# Designing a nanobody against the quinol monooxygenase YgiN

The target is the quinol monooxygenase YgiN from Eubacteriales, or possibly one domain of it. Its binding site combines a helical stretch with neighbouring strands and a loop, mixing hydrophobic and charged side chains.

Target sequence: MIIDLIKFTAKTDCIDSAIRAMKTQTAQNRRDEGCLMSHVFQSGRNPAELYMLLGWENREALEKHLAAPHDAEFRADMDDKIAGPPEFFDWTQLV

Starting nanobody: QVQLVESGGGLVQPGRSLRLSCAASGYTISSAFVAWYRQAPGKQRELVASILGDGITDYADSVKGRFTISRDNGKNTVYLQMNSLKPEDTAVYYCNVGGWRYWGQGTQVTVSS

Predicted complex (target, then binder):
């Protein structure tokens, strides 16, 4: 499984709209072939810090998702709601 | 392996034009969401322009009407035409694909009298 953890920092006045966009993307991700998990989290310490956790069966499934129209729509919707590009964490699942 | 190579930056006087190119290998641009970002010294990277797979474009307010993003699918390349350049446009310009995952090394644009 390929783990994809992504941290978004929402603009202060865009927190609710960013959450709505991420919830929509999560529902669409779960319909993508090879999506094993898709979850959204909000930091308890900083409500502007939002995380998306994705699990993909393999690299091909991830790349197919990245080419999907709904992913492009998510990017277009999110880009004006975040303070800068998201941060990616390159993780390996150990258990 | 995905590689993005930006080119076309330089030092120009205010009011001049530059055209940036982003050539991709290992990634098909023709149906992808492609974005240009810029980063001025001491600032966060900010979105400048984007083009969706269907050709719909979007622009930051600060560049709207002056910058034009376009795509040449035959060359697997995205362009940013920058007209009426201002000192405030001084930055390193990056292209980005793959849901923010893949970035080029950037090309410097300096607008100074």
């Amino acid at each position: 499984m390929i783990i994809d953890l992504i941290k978004f920092t929402a603009k202060t006045d865009c927190i609710d709209s960013a959450i709505r966009a991420m919830k929509t993307q999560t529902a669409q991700n779960r319909r993508d072939e090879g999506c094993l998990m898709s979850h959204v989290f909000q930091s308890g310490r900083n409500p502007a810090e939002l995380y998306m956790l994705l699990g993909w069966e393999n690299r091909e499934a991830l790349e197919k998702h990245l080419a999907a129209p709904h992913d492009a729509e998510f990017r277009a919707d999110m880009d004006d709601k975040i303070a800068g590009p998201p941060e990616f964490f390159d993780w390996t699942q150990l258990v | 392996q995905v590689q993005l190579v930006e080119s076309g930056g330089g030092l120009v006087q205010p009011g001049r034009s530059l055209r940036l190119s982003c050539a991709a290998s290992g990634y098909t641009i023709s149906s992808a969401f492609v974005a240009w970002y810029r980063q001025a010294p001491g600032k966060q990277r900010e979105l400048v322009a984007s083009i969706l797979g269907d050709g719909i474009t979007d622009y930051a307010d600060s560049v709207k009407g002056r910058f034009t993003i376009s795509r040449d699918n035959g060359k697997n390349t995205v362009y940013l035409q920058m007209n009426s350049l201002k000192p405030e446009d001084t930055a390193v310009y990056y292209c980005n694909v793959g849901g923010w995952r893949y970035w080029g090394q950037g090309t410097q644009v300096t607008v100074s009298s």

Numbering runs sequentially along each chain and follows no antibody scheme. All structures and effects on binding here are computed, and none is measured.

At the start, the nanobody's Trp100, in the CDR3 loop, lies among the target's Phe8, Phe74, Arg75, Met78, Ile82, Pro85, Pro86 and Phe88, and hydrogen bonds to Asp79. The nanobody's framework rests against the target's Asp79 and Pro85. Each step makes substitutions in the parent sequence, meaning the best design so far, and is compared with it.

## CDR3 and its surroundings

What happens with threonine in place of Ile56, in the nanobody's CDR2, and serine in place of Gly99, in CDR3?

Result: The variant is predicted to bind more tightly and becomes the parent sequence. Position 56 has no lasting contact before or after, and Ser99, like the glycine, only grazes the target's Leu66, Asp71, Arg75 and Phe88. Serine may steady the loop, but the contacts do not explain the gain or assign it to either substitution.

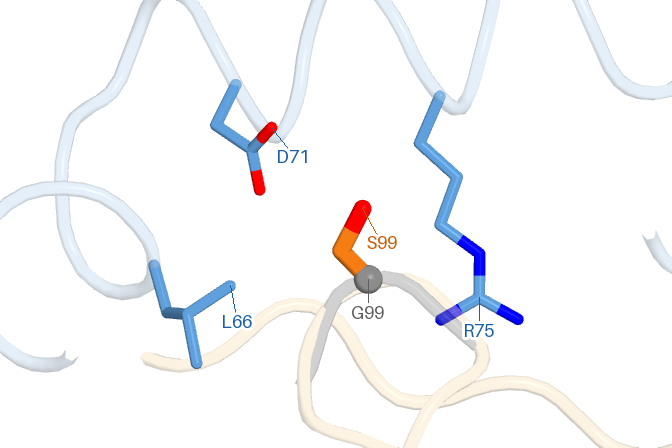
Serine in place of Gly99 near the target's Leu66, Asp71 and Arg75, with the old side chain gray, the new one orange and target residues blue. Each close-up shows one of several predicted models, with close polar atoms joined by dashes; the description keeps to bonds found in a majority of the models.

How does the nanobody fare with aspartate in place of Ala35, in CDR1, and tyrosine in place of Asn96, in CDR3?

Result: It is expected to be a far weaker binder, and both substitutions are dropped. In the parent sequence, Asn96 hydrogen bonds to the target's Arg75, which Ala35 lightly brushes. The variant has no reliable placement on the target. A bulky ring may not fit where the small amide does, or aspartate may be costly to bury even beside an arginine.

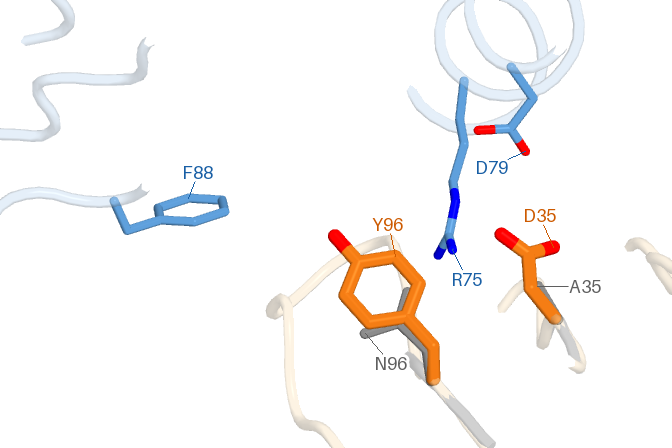
Tyrosine in place of Asn96 and aspartate in place of Ala35, laid onto the earlier pose beside the target's Arg75, Asp79 and Phe88.

What follows from tyrosine in place of Phe33, in CDR1, and leucine in place of Trp100?

Result: The pair is predicted to bind far more weakly and is set aside. Phe33 lies against the target's Ala72, Arg75 and Ala76, while Trp100 fills the largely hydrophobic pocket, and the variant's position is uncertain. Leucine is the likelier cause, since it has neither tryptophan's broad surface nor a donor for the target's Asp79, though it is not tested alone.

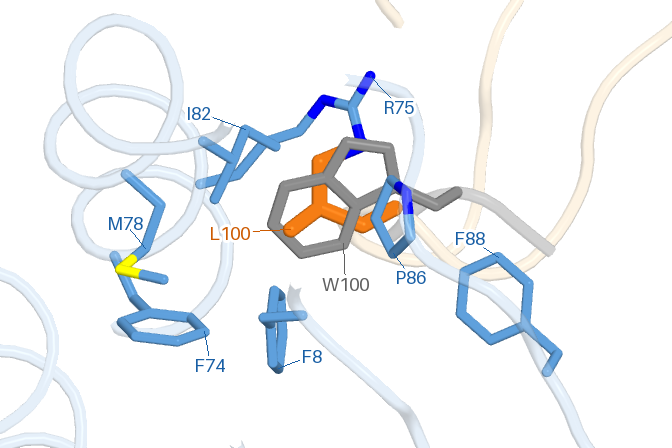
Leucine in place of Trp100 among the target's Phe8, Phe74, Met78, Ile82 and Phe88.

What about histidine in place of Tyr27, in CDR1, with glutamine in place of Arg101, in CDR3?

Result: A far weaker binder is expected, so the parent sequence stays. Tyr27 only skims the target's Leu66, whereas Arg101 forms a salt bridge with Asp4 and leans on Leu66 and Phe88. The variant cannot be placed with confidence. Neutral glutamine cannot make that salt bridge, which plausibly matters more than the change at 27.

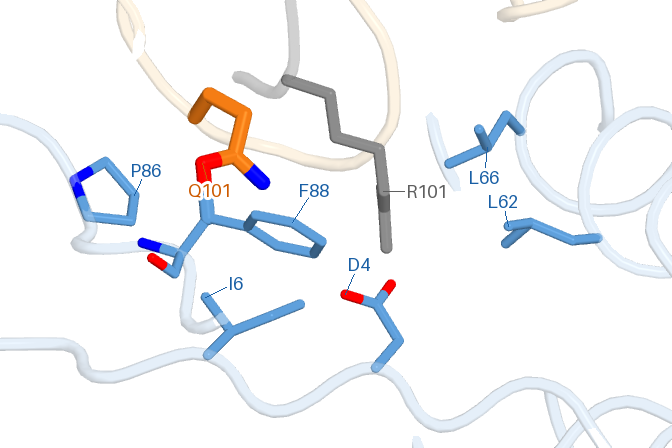
Glutamine in place of Arg101 near the target's Asp4, Leu66 and Phe88.

## The loops along the target's helical stretch

What comes of tryptophan in place of Tyr27 and tyrosine in place of Gly53, in CDR2?

Result: This design is expected to be a stronger binder, and both substitutions are carried forward. Trp27 turns a glancing contact with the target's Leu66 into firm packing. Where Gly53 has no stable contact, Tyr53 lies against the target's Pro69 and Ala72 and hydrogen bonds to Glu73. Both rings add contact surface, and either may account for the gain.

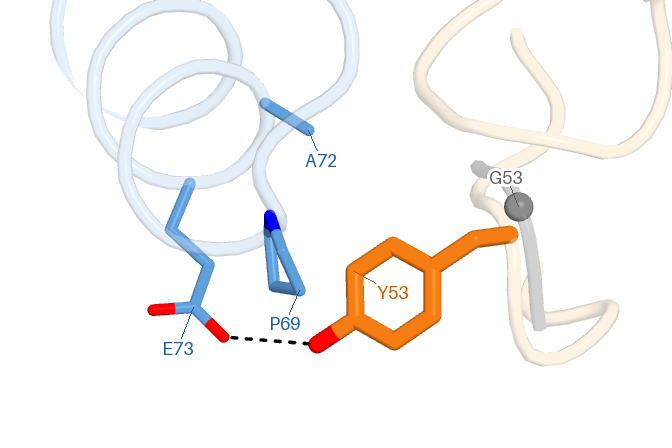
Tyrosine in place of Gly53 beside the target's Pro69, Ala72 and Glu73.

How does CDR3 respond to glutamine in place of Ser99 and alanine in place of Tyr102?

Result: The variant is predicted to bind far more weakly and is not kept. In the current parent sequence, Ser99 hydrogen bonds to the target's Asp71, and Tyr102 lightly touches Leu66. No dependable pose emerges after the change. Glutamine may be too long to make serine's bond, and losing the tyrosine ring may also leave the loop less supported.

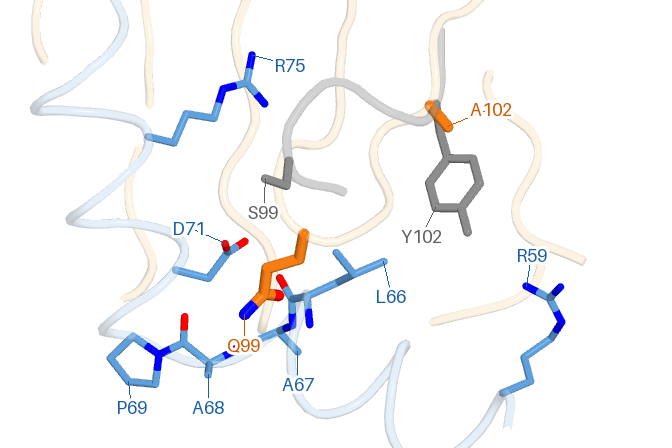
Glutamine in place of Ser99 and alanine in place of Tyr102, laid onto the earlier pose near the target's Leu66, Asp71 and Arg75.

What is the effect of threonine in place of Ser31, in CDR1, and tyrosine in place of Val97, in CDR3?

Result: The design is expected to be a weaker binder, and the parent sequence stands. Thr31 grazes the target's Ala67 just as serine does. Tyr97 trades valine's faint contact with Arg75 for equally faint ones with Leu66 and Ala67. The larger ring finds no firm partner, but these contacts say little about the loss.

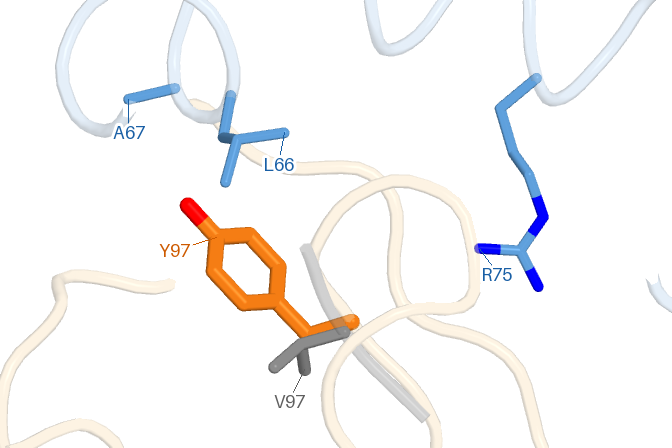
Tyrosine in place of Val97 near the target's Leu66, Ala67 and Arg75.

What does CDR1 make of proline in place of Phe33 and valine in place of Ala35?

Result: These substitutions are predicted to make it bind more weakly, and neither is retained. Val35 sits more firmly against the target's Arg75, but Pro33 keeps only Ala72, giving up Arg75 and Ala76. The nanobody's Gln44 gains a hydrogen bond to the backbone of Ala83, while its Leu52 and Tyr53 leave Ala72 and Tyr53 loses its bond to Glu73. The changes seem to loosen neighbouring CDR2 as well.

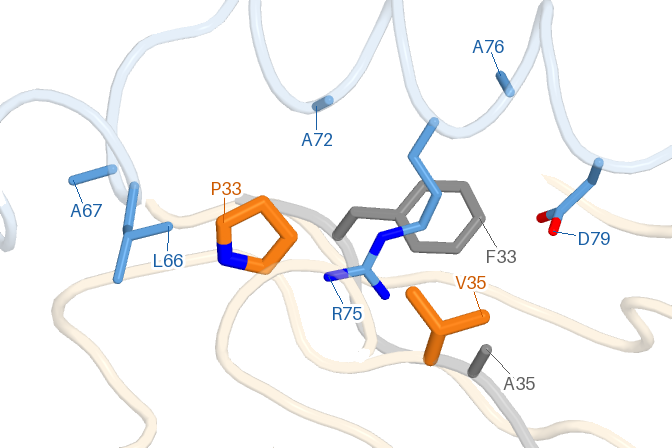
Proline in place of Phe33 and valine in place of Ala35, facing the target's Ala72, Arg75 and Ala76.

What happens with aspartate in place of Ser31 and tyrosine in place of Arg101?

Result: The nanobody is expected to be a far weaker binder, so both are discarded. Ser31 has only slight contact with the target's Ala67, while Arg101 holds the salt bridge to Asp4, and the variant's pose is unresolved. Tyrosine could cover hydrophobic surface but supplies no positive charge. With step 4, this points to a need for that charge, although both steps include another substitution.

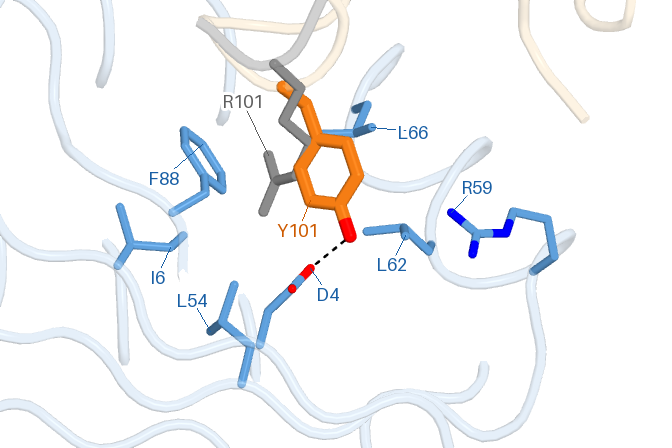
Tyrosine in place of Arg101 near the target's Asp4, Leu66 and Phe88.

How does arginine in place of Tyr53 do on its own?

Result: It is predicted to bind more weakly, and Tyr53 stays. Arg53 hydrogen bonds to the backbone of the target's Ala67, abandoning tyrosine's contacts with Pro69, Ala72 and Glu73. The nanobody's Leu52 also loses Ala72. Although arginine could pair with Glu73, it does not here, and a flat ring with a hydroxyl appears to suit this patch better.

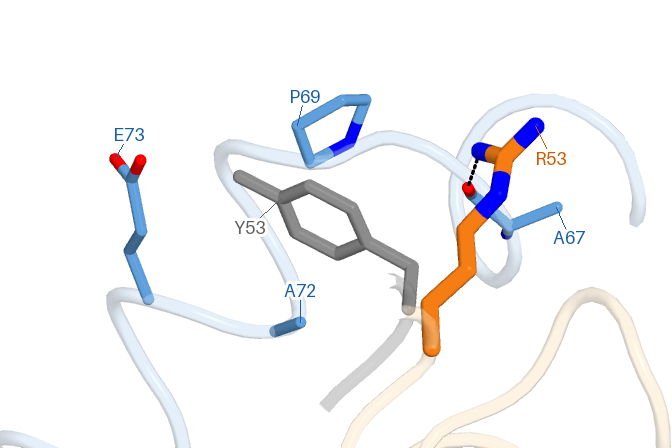
Arginine in place of Tyr53 near the target's Ala67, Pro69, Ala72 and Glu73.

## The middle of CDR3

What follows from glutamate in place of Gly98?

Result: This single substitution is expected to give a far weaker binder and is dropped. Gly98 just brushes the target's Leu66, and with glutamate no trustworthy pose is found. The loop may need glycine's small size or backbone freedom, so a light contact need not mean spare room.

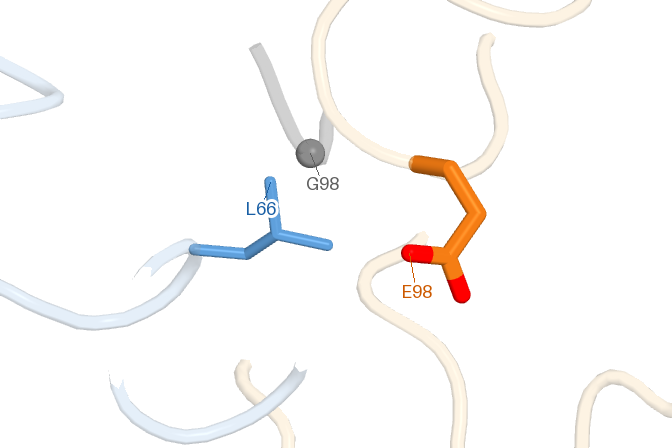
Glutamate in place of Gly98 beside the target's Leu66.

And what about lysine in place of Ser99?

Result: The variant is predicted to bind far more weakly, so serine remains. Ser99 hydrogen bonds to the target's Asp71, whereas the lysine variant has no well-defined placement. A charge opposite to the aspartate's is apparently not enough. As with glutamine, the side chain is probably too long for the space.

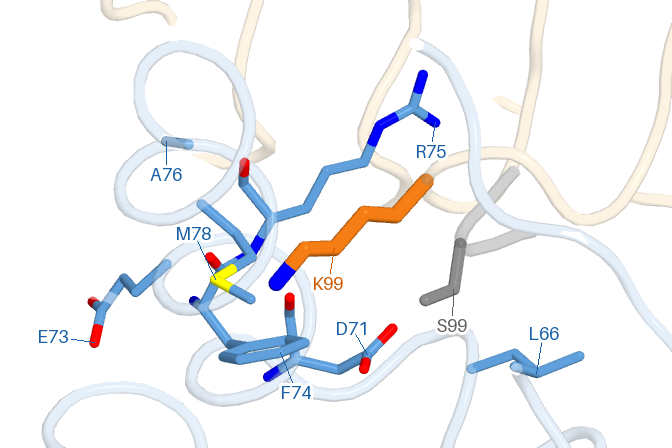
Lysine in place of Ser99, laid onto the earlier pose near the target's Leu66, Asp71 and Arg75.

## CDR1 and the adjoining loops

What is the effect of leucine in place of Phe33?

Result: The design is predicted to bind more tightly and takes over as the parent sequence. Leu33 covers the same target residues as phenylalanine: Ala72, Arg75 and Ala76. The nanobody's Leu52 no longer rests against Ala72, nor Trp100 against Asp79, although Trp100 keeps its hydrogen bond. The contacts do not account for the gain, but a smaller aliphatic side chain may fit the helix more comfortably.

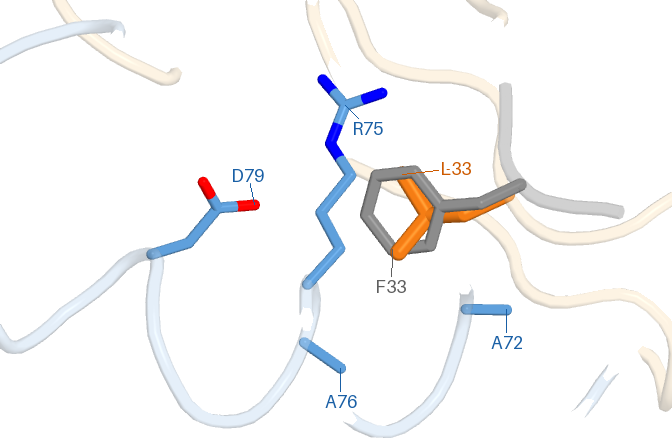
Leucine in place of Phe33 against the target's Ala72, Arg75 and Ala76.

How does the nanobody fare with tyrosine in place of Trp27 and tryptophan in place of Ser99?

Result: A far weaker binder is expected, and neither is kept. The substitutions remove the ring that lies against the target's Leu66 and the hydroxyl that bonds to Asp71, and the pose becomes uncertain. Earlier designs bind in the model with Tyr27, so suspicion falls on Trp99, another large side chain in serine's position.

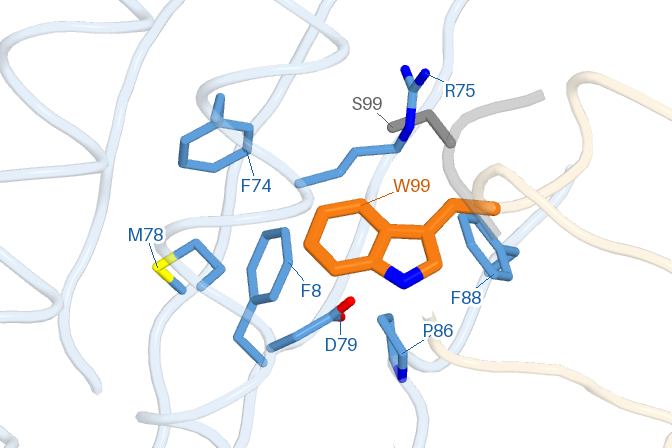
Tryptophan in place of Ser99, with the target's Phe8, Phe74, Arg75 and Phe88.

What if tyrosine in place of Trp27 comes with tyrosine in place of Leu33?

Result: The variant is predicted to bind more weakly, leaving the parent sequence unchanged. Tyr27 only skims the target's Leu66, and the nanobody's Ala32 loses Ala67. Tyr33 keeps leucine's partners and adds packing and a hydrogen bond with Asp79, while Leu52 and Trp100 regain the contacts lost in step 13. More contacts need not mean a better design, though the cost could lie at either position.

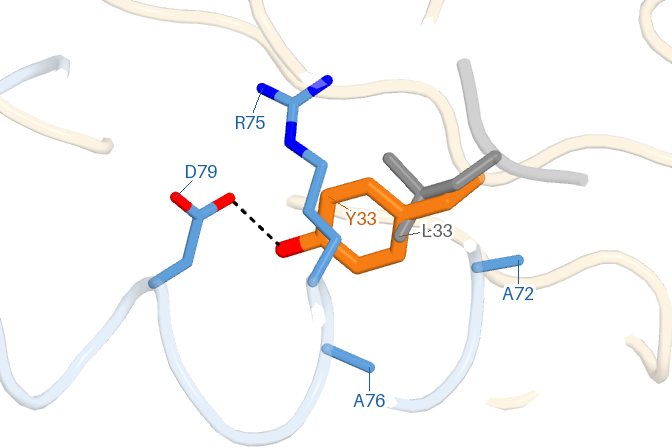
Tyrosine in place of Leu33 beside the target's Ala72, Arg75, Ala76 and Asp79.

What comes of histidine in place of Tyr53 and lysine in place of Gly98?

Result: This pair is expected to make a far weaker binder and is set aside. His53 keeps the target's Pro69 but loses Ala72 and Glu73. Lys98 forms a salt bridge with Glu63, and Trp100 again rests against Asp79. However, the nanobody's Trp27 and Tyr102 come away from Leu66, and Ala32 from Ala67. As with glutamate, a long side chain at 98 may disturb the loop, although histidine could share the blame.

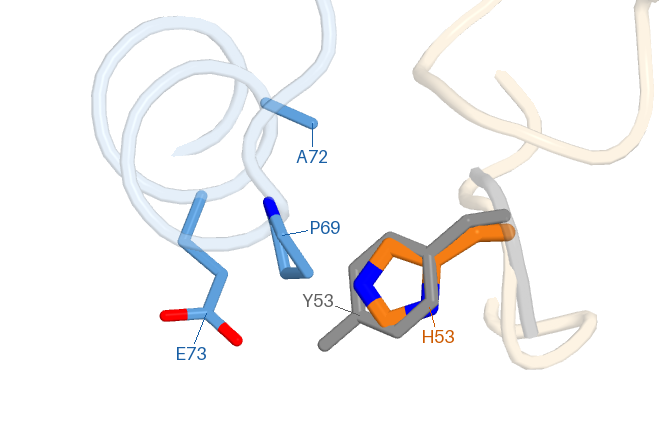
Histidine in place of Tyr53 near the target's Pro69, Ala72 and Glu73.

What happens with tryptophan in place of Tyr102, in CDR3?

Result: The nanobody is predicted to bind far more weakly, so Tyr102 stays. In the parent sequence, the tyrosine now sits firmly against the target's Leu66. The variant takes a different pose, with Trp102 against Ile82, Ala83, Gly84 and Pro85. The larger ring may not fit the original arrangement.

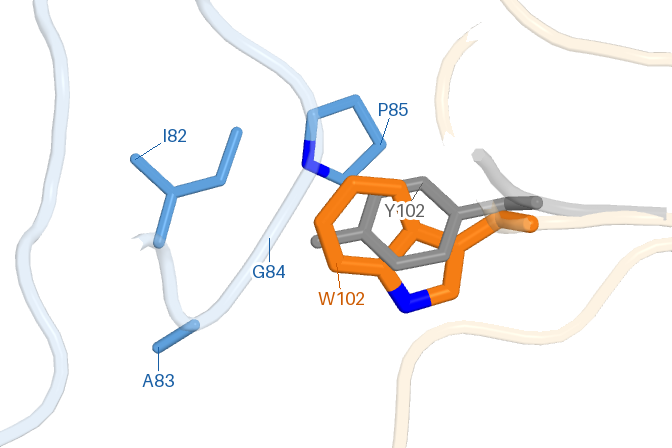
Tryptophan in place of Tyr102 near the target's Ile82, Ala83, Gly84 and Pro85, with the old binder laid onto the new pose.

## What the target wants from a binder

The best design comes from step 13 and carries Trp27, Leu33, Tyr53, Thr56 and Ser99. It is predicted to bind far more tightly than the starting nanobody, with a confidently modelled interface.

Final nanobody: QVQLVESGGGLVQPGRSLRLSCAASGWTISSALVAWYRQAPGKQRELVASILYDGTTDYADSVKGRFTISRDNGKNTVYLQMNSLKPEDTAVYYCNVGSWRYWGQGTQVTVSS

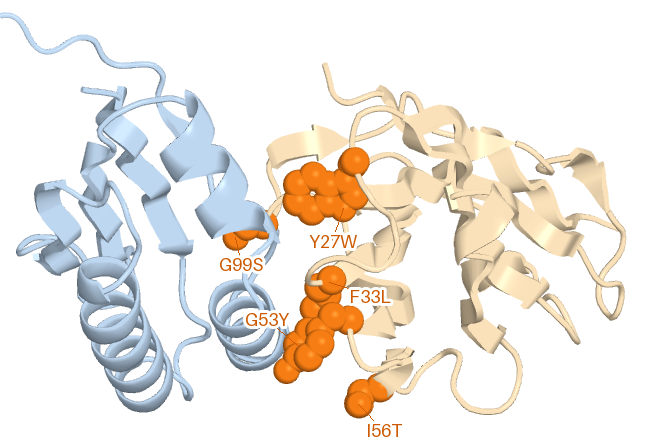
The whole final complex, with the target pale blue, the nanobody pale orange and side chains that differ from the start as orange spheres.

The predictions favor a CDR3 with tryptophan at 100 in the target's hydrophobic pocket and arginine at 101 paired with Asp4. Short polar side chains, Asn96 and Ser99, bond to the target's Arg75 and Asp71. Support for positions 96, 100 and 101 comes from contacts and paired substitutions only.

Around that core, they favor the nanobody's Trp27 and Tyr102 against the target's Leu66, Leu33 along Ala72, Arg75 and Ala76, and Tyr53 over Pro69 and Ala72 with a bond to Glu73. The framework's Tyr37, Arg45, Leu47 and Trp103 cover the target's Asp79 and Pro85, but are never varied.

They disfavor long side chains at 98 or 99, tryptophan at 102, and charges added simply because an opposite charge lies nearby.